# Fitting a minibinder to a Streptomyces helix-turn-helix regulator

A protein surface that mixes exposed hydrophobic groups with hydroxyls and charges poses a difficult chemical problem. A binder has to cover the greasy parts while compensating the polar ones for the water they lose. The site considered here, on a helix-turn-helix transcriptional regulator from an unclassified Streptomyces, was such a surface, and its partner was a 64-residue minibinder. None of the binders was made or tested, so all structures and binding effects are computed predictions.

Target sequence: MSTTVRSSGGARGGTRVSSDERRRQVLRHALTEFAHRGLKGATTQAIAARSGVSQPYLFRLFDSKTALFLAALKYGFDLAEAETPHPATGQDGVSARCSQFTENGEGELAMLLLQGCAAACDDEQVAELLRHRLRRLANRHDRPDKDLLTQLLHTASSFALREAPERRREDLAP

Starting binder sequence: SNFAENAVSPEKLKKWSKKDLAYYRKWLLNLIAEAKERGEEPSEELKKQLRQVEEAIEAKDKAQ

A model of the two together, with the target as the first chain:
Amino acid sequence: MSTTVRSSGGARGGTRVSSDERRRQVLRHALTEFAHRGLKGATTQAIAARSGVSQPYLFRLFDSKTALFLAALKYGFDLAEAETPHPATGQDGVSARCSQFTENGEGELAMLLLQGCAAACDDEQVAELLRHRLRRLANRHDRPDKDLLTQLLHTASSFALREAPERRREDLAP
Amino acid sequence: SNFAENAVSPEKLKKWSKKDLAYYRKWLLNLIAEAKERGEEPSEELKKQLRQVEEAIEAKDKAQ
């Protein structure tokens, strides 16, 4: 029969796992798949398998693949905002925290942003989300949103093409 | 669009419950609506998948 929420349960041990916890688990794995495969290349089969849920469970939770992608982008921005220690830390904190996403792949958060920008080229829902969330993140750092975007895209490109060059140790300079 | 790589096989569709097929049908209809909102024709593979899902639902009604 259909998989229950309990069969995908977390470490809480009871007969129930909160729907919020299960949704967050799905979004974590969706973030990884979308960061590496993009909106078009990611599959609900892969996301479901990694998350320990069925594909129909995803179809129940999200209205479409675009909706799942938007939710993963939002989740990524939520992580970036939570990693910011103080509004006065400036641009270094945001870029460094995006690069510190080591579980399931270094720079995945920055790569997801790059995938979001690519999707925004032909999807207004994605473009609107990115404009909104980049503006909010930039306001937390008292920066123009275009400067923040440029820094994040540099990080993502550097990771995608090679190791994070803004952290080169031999250079000793940021 | 490259929907073909995301299609669910007919063999899997046969195994899904009618309720699960209904969730997937709604998902496919939303994808079609999104394409039309962008001024695009939904892909042939997307339309094919919708027909396969509706056939699977109908098959379950007949087998009851």
């Amino acid at each position: 029969m259909s998989t229950t929420v309990r069969s995908s349960g977390g470490a809480r041990g009871g007969t129930r796992v909160s729907s919020d916890e299960r949704r967050r688990q799905v979004l974590r794995h969706a973030l990884t798949e979308f960061a590496h495969r993009g909106l078009k290349g990611a599959t609900t089969q892969a996301i479901a398998a990694r998350s320990g849920v069925s594909q129909p469970y995803l179809f129940r939770l999200f209205d479409s693949k675009t909706a799942l992608f938007l939710a993963a982008l939002k989740y990524g921005f939520d992580l970036a905002e939570a990693e910011t220690p103080h509004p006065a830390t400036g641009q270094d904190g945001v870029s460094a925290r995006c690069s510190q996403f080591t579980e399931n792949g270094e720079g995945e958060l920055a790569m997801l942003l790059l995938q979001g920008c690519a999707a925004a080229c032909d999807d207004e829902q994605v473009a609107e989300l990115l404009r909104h969330r980049l503006r909010r993140l930039a306001n937390r750092h008292d920066r123009p949103d275009k400067d923040l975007l440029t820094q994040l895209l540099h990080t993502a490109s550097s990771f995608a093409l090679r190791e994070a060059p803004e952290r080169r140790r031999e250079d000793l300079a940021p | 669009s490259n929907f073909a790589e995301n299609a669910v096989s007919p063999e899997k569709l046969k195994k899904w419950s009618k309720k699960d097929l209904a969730y997937y049908r709604k998902w496919l209809l939303n994808l079609i609506a999104e394409a039309k909102e962008r001024g695009e024709e939904p892909s042939e593979e997307l339309k094919k998948q919708l027909r396969q899902v509706e056939e699977a639902i109908e098959a379950k009604d007949k087998a009851q």

In the starting model, the binder's second helix lay against the target from Pro56 to Thr66, with further contacts from the binder's Asn6, Lys12 and Trp16. Each trial made one substitution in the working design, meaning the best binder up to that point.

## Trial 1: W27H

Histidine replaced Trp27, a second-helix residue that rested against the target's Thr44, Phe59, Phe62, Asp63, Ser64 and Lys65. The variant was predicted to bind the target far worse. No reliable binding arrangement emerged, perhaps because the smaller, more polar ring could not cover the same surface.

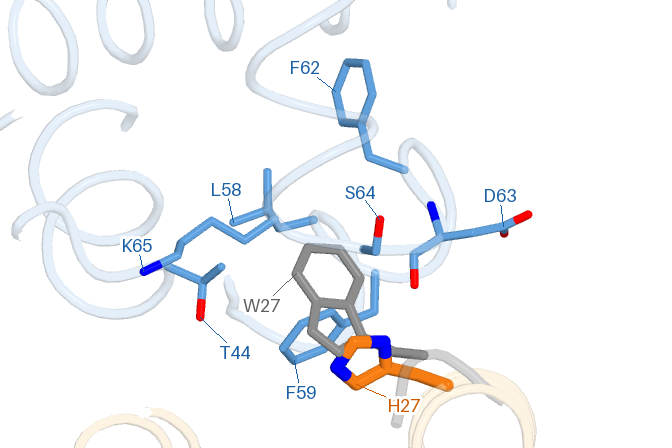
W27H near target Thr44, Phe59 and Lys65, with the old side chain gray, the new one orange and target residues blue. Here and below, any dashes link polar atoms that lie close in one sampled model; some don't hold up in repeat predictions, and the text doesn't count them.

## Trial 2: D20F

Asp20, early in the binder's second helix, lay against target Pro56 and was changed to phenylalanine. Here D20F sharply lowered predicted binding. The binder could no longer be placed with certainty. Aromatic rings often pair well with proline, but this position may have needed a short or acidic side chain.

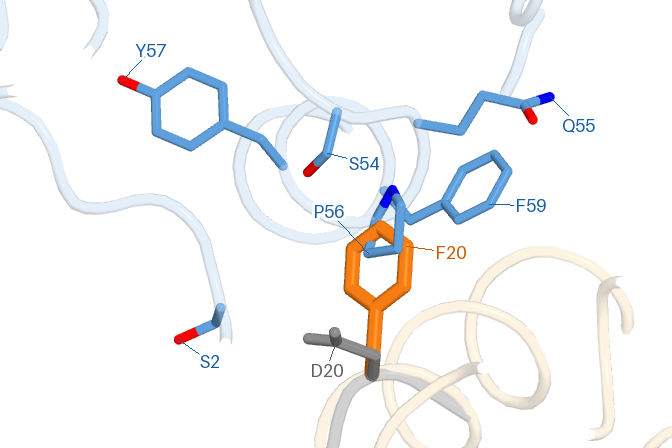
D20F overlaid on the earlier design's pose, near target Gln55, Pro56 and Phe59.

## Trial 3: E34L

Farther along that helix, leucine replaced Glu34, which hydrogen-bonded to the target's Ser64 and Thr66. Predicted binding trailed far behind that of the working design. The complex had no dependable geometry, plausibly because a hydrocarbon side chain cannot accept hydrogen bonds.

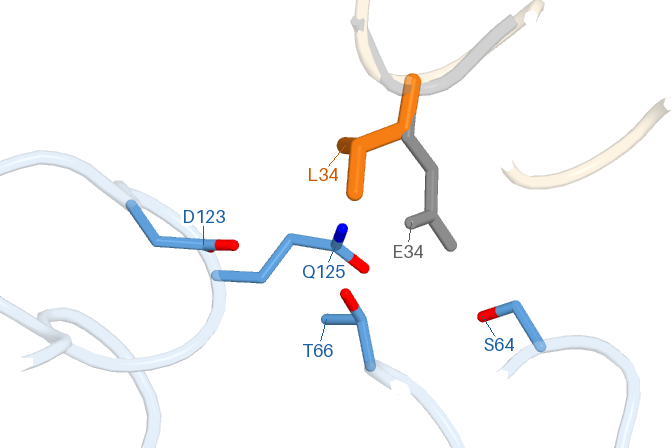
E34L overlaid on the earlier design's pose, near target Ser64, Thr66, Asp123 and Gln125.

## Trial 4: E34T

The binder's Glu34, partner of target Ser64 and Thr66, was next exchanged for threonine. The change seemed to hurt modelled binding badly, and the binder's placement became uncertain. Threonine can form hydrogen bonds, but it lacks glutamate's reach and charge, either of which may have mattered.

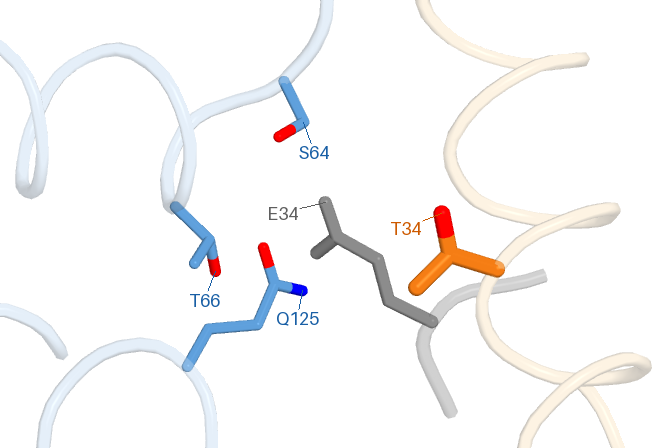
E34T with target Ser64, Thr66 and Gln125.

## Trial 5: Y24W

Tyr24, on the binder's second helix, leaned on target Phe59 and was enlarged to tryptophan. The prediction suggested that Y24W rendered the binder much less potent than the working design.

The new ring still met Phe59, and binder Lys26 gained a salt bridge to target Asp63. However, binder Lys12 lost its hydrogen bond to target Gln55, while binder Asn30 and Leu31 stopped packing against target Asp63 and Ser64, respectively. Accommodating the larger ring may have disturbed the fit elsewhere.

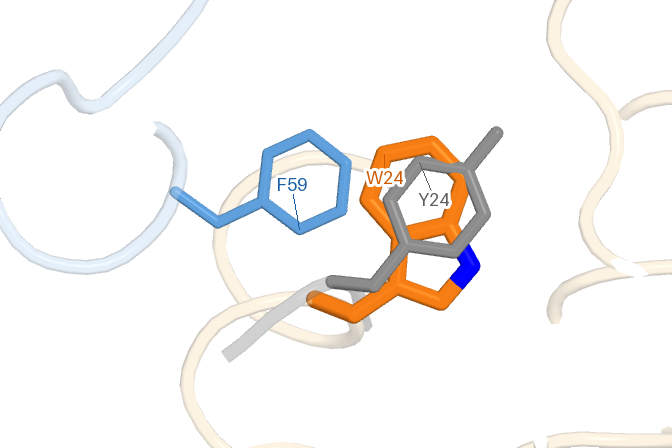
Y24W with target Phe59.

## Trial 6: W27N

Asparagine took the place of binder Trp27, which spanned target Thr44, Phe59 and the stretch from Phe62 to Lys65. The computed result was a large loss of binding relative to the working design. As with histidine, no convincing pose was found, suggesting that a small polar group could not stand in for the broad indole ring.

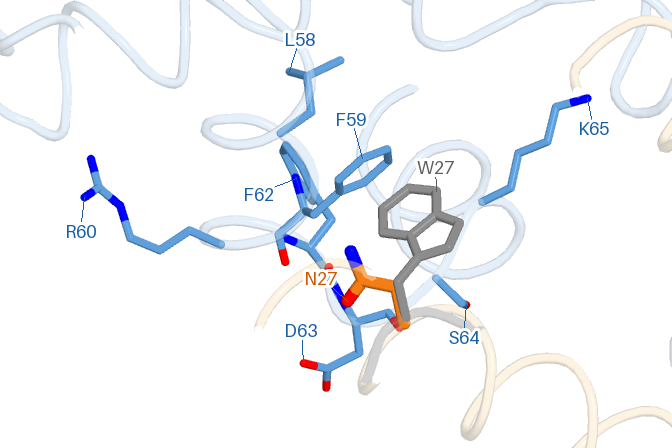
W27N overlaid on the earlier design's pose, near target Phe59, Phe62, Asp63 and Lys65.

## Trial 7: L31M

Leu31, a helical turn beyond Trp27 in the binder, touched target Ser64 and was replaced by methionine. This variant was predicted to bind better, and it became the working design.

Met31 lay against target Lys65 instead. Its flexible, unbranched side chain may have suited the hydrocarbon stem of that lysine. The gain came even though binder Asn30 lost its packing against target Asp63 and binder Glu40 now sat near the similarly charged target Asp122.

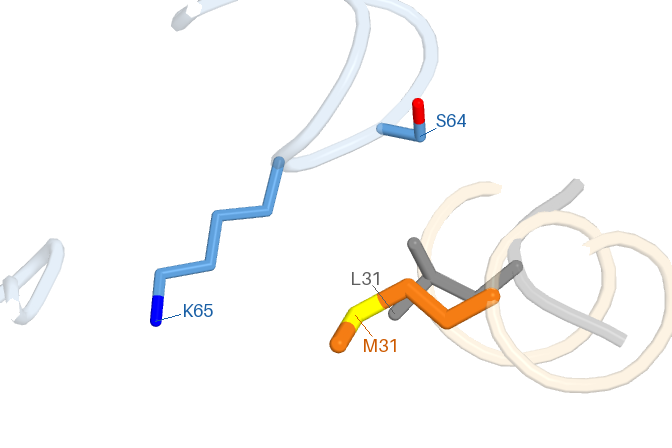
L31M with target Ser64 and Lys65.

## Trial 8: E34S

With Met31 in place, serine replaced binder Glu34, the hydrogen-bond partner of target Ser64 and Thr66. Here E34S greatly reduced predicted binding and left the complex poorly defined. Together with leucine and threonine, serine pointed to a need for a long side chain with an acceptor at its tip.

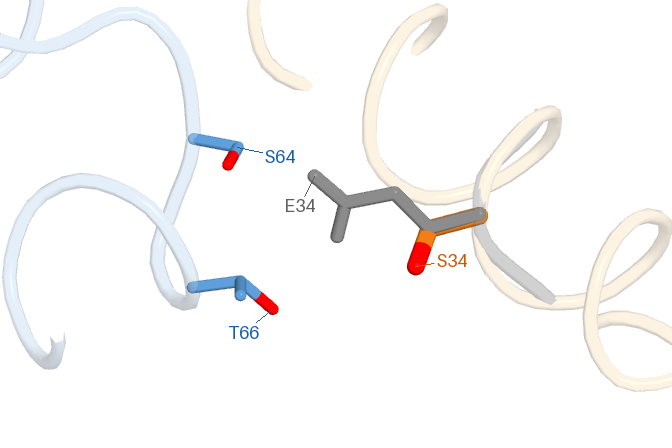
E34S overlaid on the earlier design's pose, near target Ser64 and Thr66.

## Trial 9: N6L

Asn6, in the binder's opening loop, touched target Thr43 in the working design and was changed to leucine. Predicted binding fell short of that of the working design. Leu6 still touched Thr43, so the contacts did not explain the loss, although a nonpolar group may have been a poorer match for this polar neighborhood.

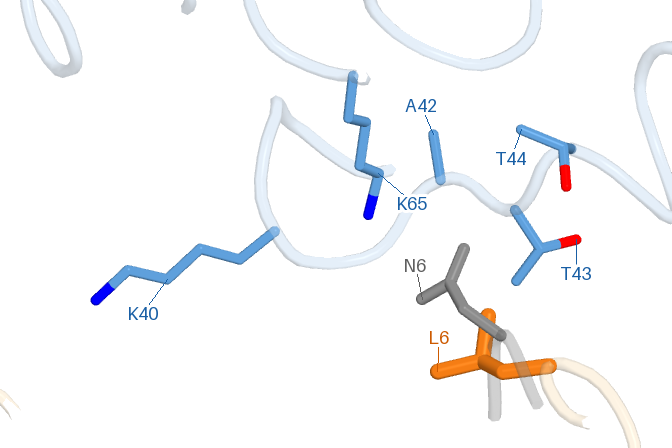
N6L with target Thr43, Thr44 and Lys65.

## Trial 10: W27I

Isoleucine replaced binder Trp27, which by now reached target Leu68 as well as its earlier partners. The change appeared to do severe harm to modelled binding. The binder adopted another pose, with Ile27 against target Gln55 and Phe59. Hydrophobicity alone was apparently insufficient without tryptophan's size and flat shape.

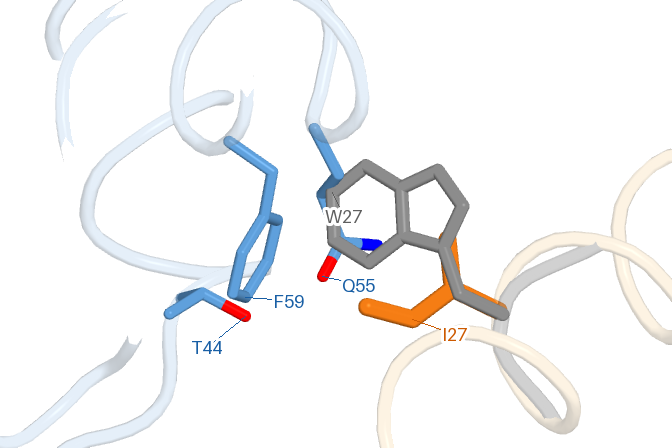
W27I with the old binder overlaid on the new pose, near target Thr44, Gln55 and Phe59.

## Trial 11: D20K

Binder Asp20, beside target Pro56, was changed to lysine, reversing its charge. D20K was predicted to leave the binder far less potent than the working design, and it yielded no trustworthy arrangement. Lysine and phenylalanine both added bulk and removed a carboxylate, so size and charge remained equally possible explanations.

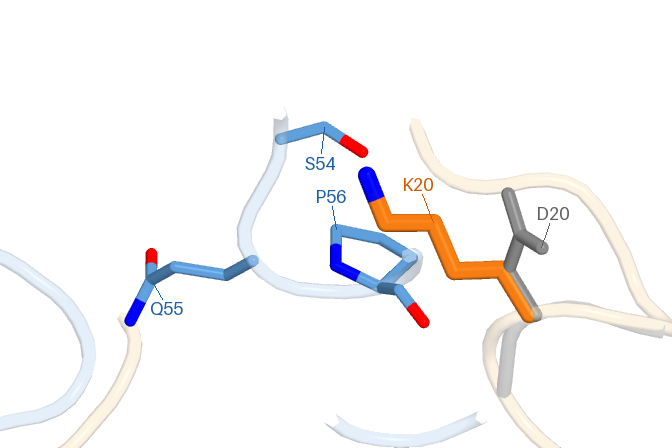
D20K overlaid on the earlier design's pose, near target Ser54, Gln55 and Pro56.

## Trial 12: K26E

Lys26, on the binder's second helix, only grazed target Asp63 and was replaced by glutamate. The result was a heavy loss of predicted binding relative to the working design. The binder sat differently, and Glu26 found no consistent partner. Repulsion from Asp63 may have disfavored the earlier pose, since charges interact even without close contact.

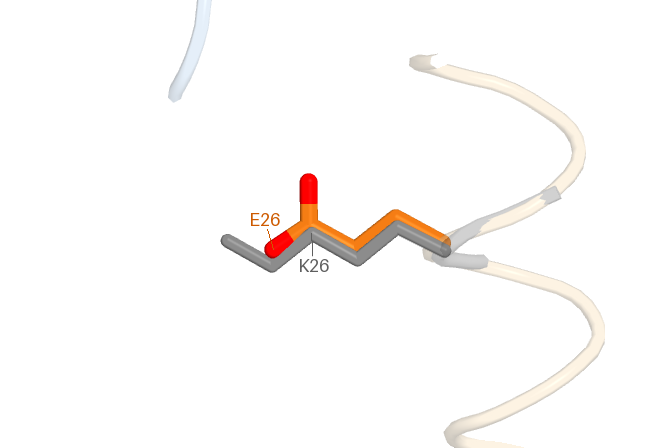
K26E with the old binder overlaid on the new pose and no target residue near enough to draw.

## Trial 13: Y23M

Methionine replaced Tyr23, a second-helix residue of the binder that lay against target Phe59 and Arg60. In the model, this variant bound much more weakly. Met23 kept the contact with Arg60 but lost Phe59, suggesting that the aromatic ring helped engage both at once.

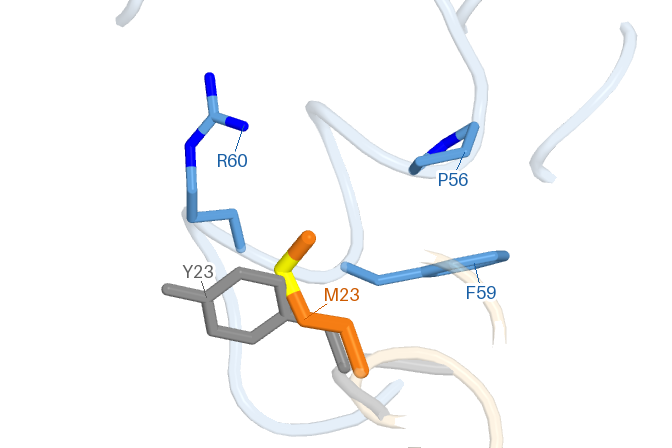
Y23M with target Pro56, Phe59 and Arg60.

## Trial 14: W27H

Histidine was tried again at binder position 27, now alongside Met31. The tryptophan had covered target Thr44, Phe59, Phe62 through Lys65, and Leu68. Computed binding lagged far behind that of the working design.

This time a pose emerged, in which His27 touched target Phe59, Asp63 and Ser64 and hydrogen-bonded to the backbone of Phe62. That bond apparently could not make up for the packing lost at Thr44, Lys65 and Leu68.

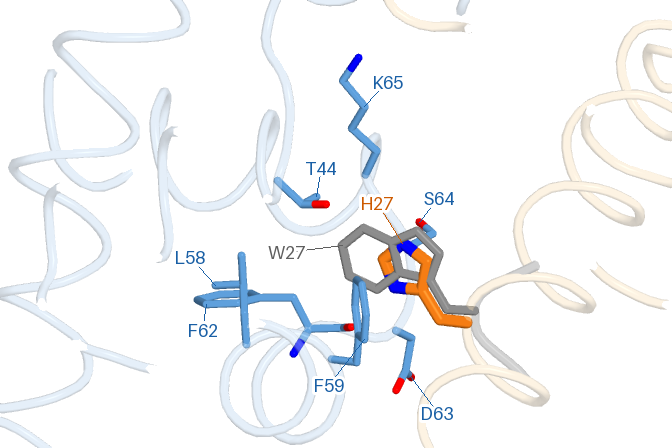
W27H with target Thr44, Phe59, Phe62, Asp63 and Ser64.

## Trial 15: N6D

The binder's loop residue Asn6, resting on target Thr43, was changed to aspartate. The substitution seemed to help predicted binding and was carried forward with Met31.

Asp6 packed against both Thr43 and Thr44 of the target and hydrogen-bonded to the backbone and side chain of Thr44. Aspartate is about the size of asparagine, but its carboxylate is a stronger acceptor for backbone amides and hydroxyls. This probably explained the gain, and it also fitted the loss with leucine, whose side chain accepts no hydrogen bonds.

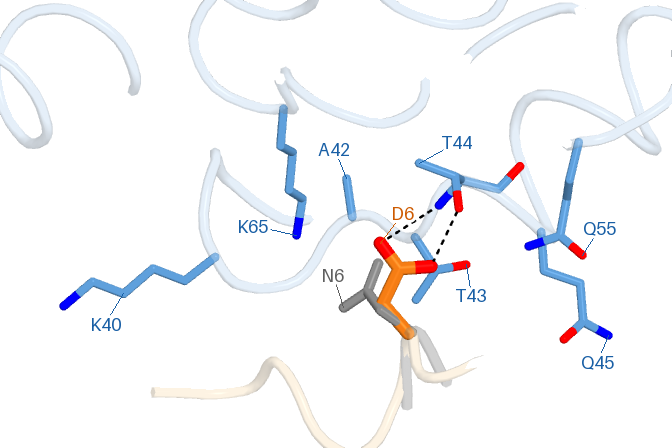
N6D with target Thr43, Thr44, Gln45 and Lys65.

## Trial 16: R38K

Arg38, late in the binder's second helix, packed against target Asp122 and formed a salt bridge with Asp123. It was replaced by lysine. R38K was predicted to leave the binder about as potent as the working design and was not kept.

Lys38 preserved the salt bridge and moved its packing to Asp123, while binder Met31 lost contact with target Lys65. Either positive side chain seemed adequate for this acidic patch.

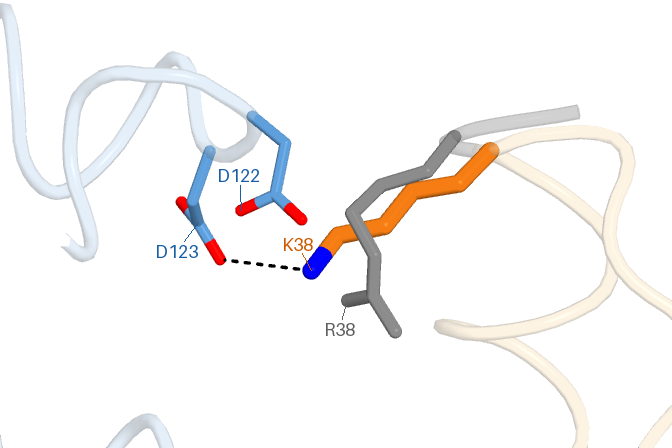
R38K with target Asp122 and Asp123.

## Trial 17: E40K

Lysine replaced Glu40, a binder loop residue whose negative charge lay near target Asp122. The computed result was roughly parity with the working design, so Glu40 stayed. The new lysine only brushed Asp122. Removing the repulsion may have mattered little because water screens charges at the edge of an interface.

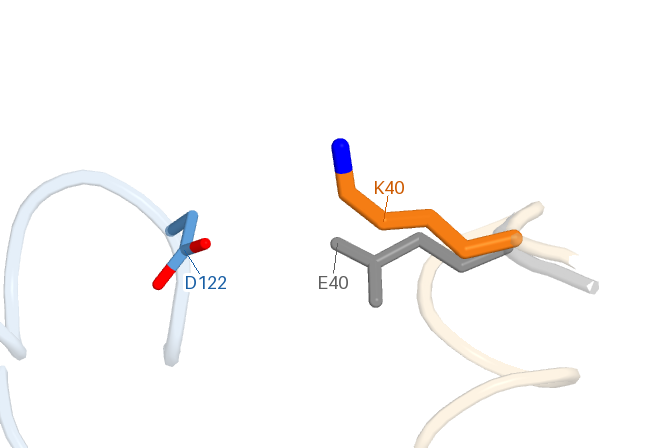
E40K with target Asp122.

## The final design: N6D and L31M

The best design combined N6D with L31M and was predicted to bind far better than the starting binder.

Final binder sequence: SNFAEDAVSPEKLKKWSKKDLAYYRKWLLNMIAEAKERGEEPSEELKKQLRQVEEAIEAKDKAQ

Its interface was modelled with confidence and included a salt bridge from binder Lys26 to target Asp63.

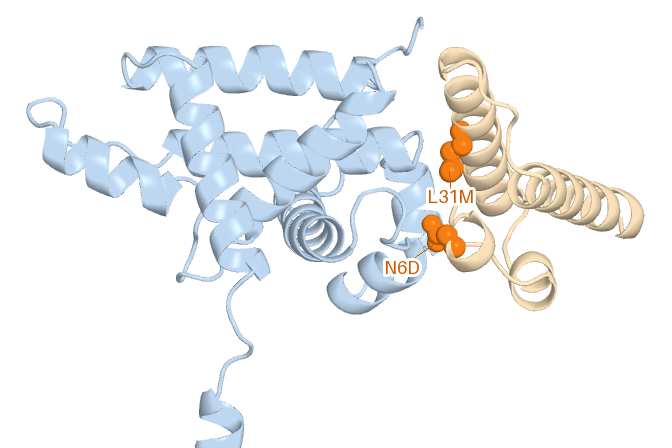
The whole final complex, with the target pale blue, the binder pale orange and side chains that differ from the start as orange spheres.

## What this target wants from a binder

The predictions favored an aromatic core around target Phe59, built from binder Trp27, Tyr23 and Tyr24, along with Trp16, which was never varied. Position 27 appeared to need tryptophan's breadth and position 23 its ring, while position 24 did better with tyrosine than with the larger tryptophan. Beside this core, methionine was preferred to leucine at position 31, against target Lys65.

Around the core, the models favored acidic binder residues at specific sites: Asp6 at target Thr44, Asp20 beside target Pro56, and Glu34 reaching target Ser64 and Thr66. Positive side chains suited the target's aspartates, with binder Lys26 facing Asp63 and either arginine or lysine at binder position 38 facing Asp123.

The predictions argued against shrinking Trp27, putting leucine at position 6 or 34, shortening Glu34, placing a bulky residue at position 20, or making position 26 acidic. Reversing the charge at binder position 40 offered no computed benefit. Both predicted gains came from substitutions of similar size that refined an existing contact region and left the aromatic core intact.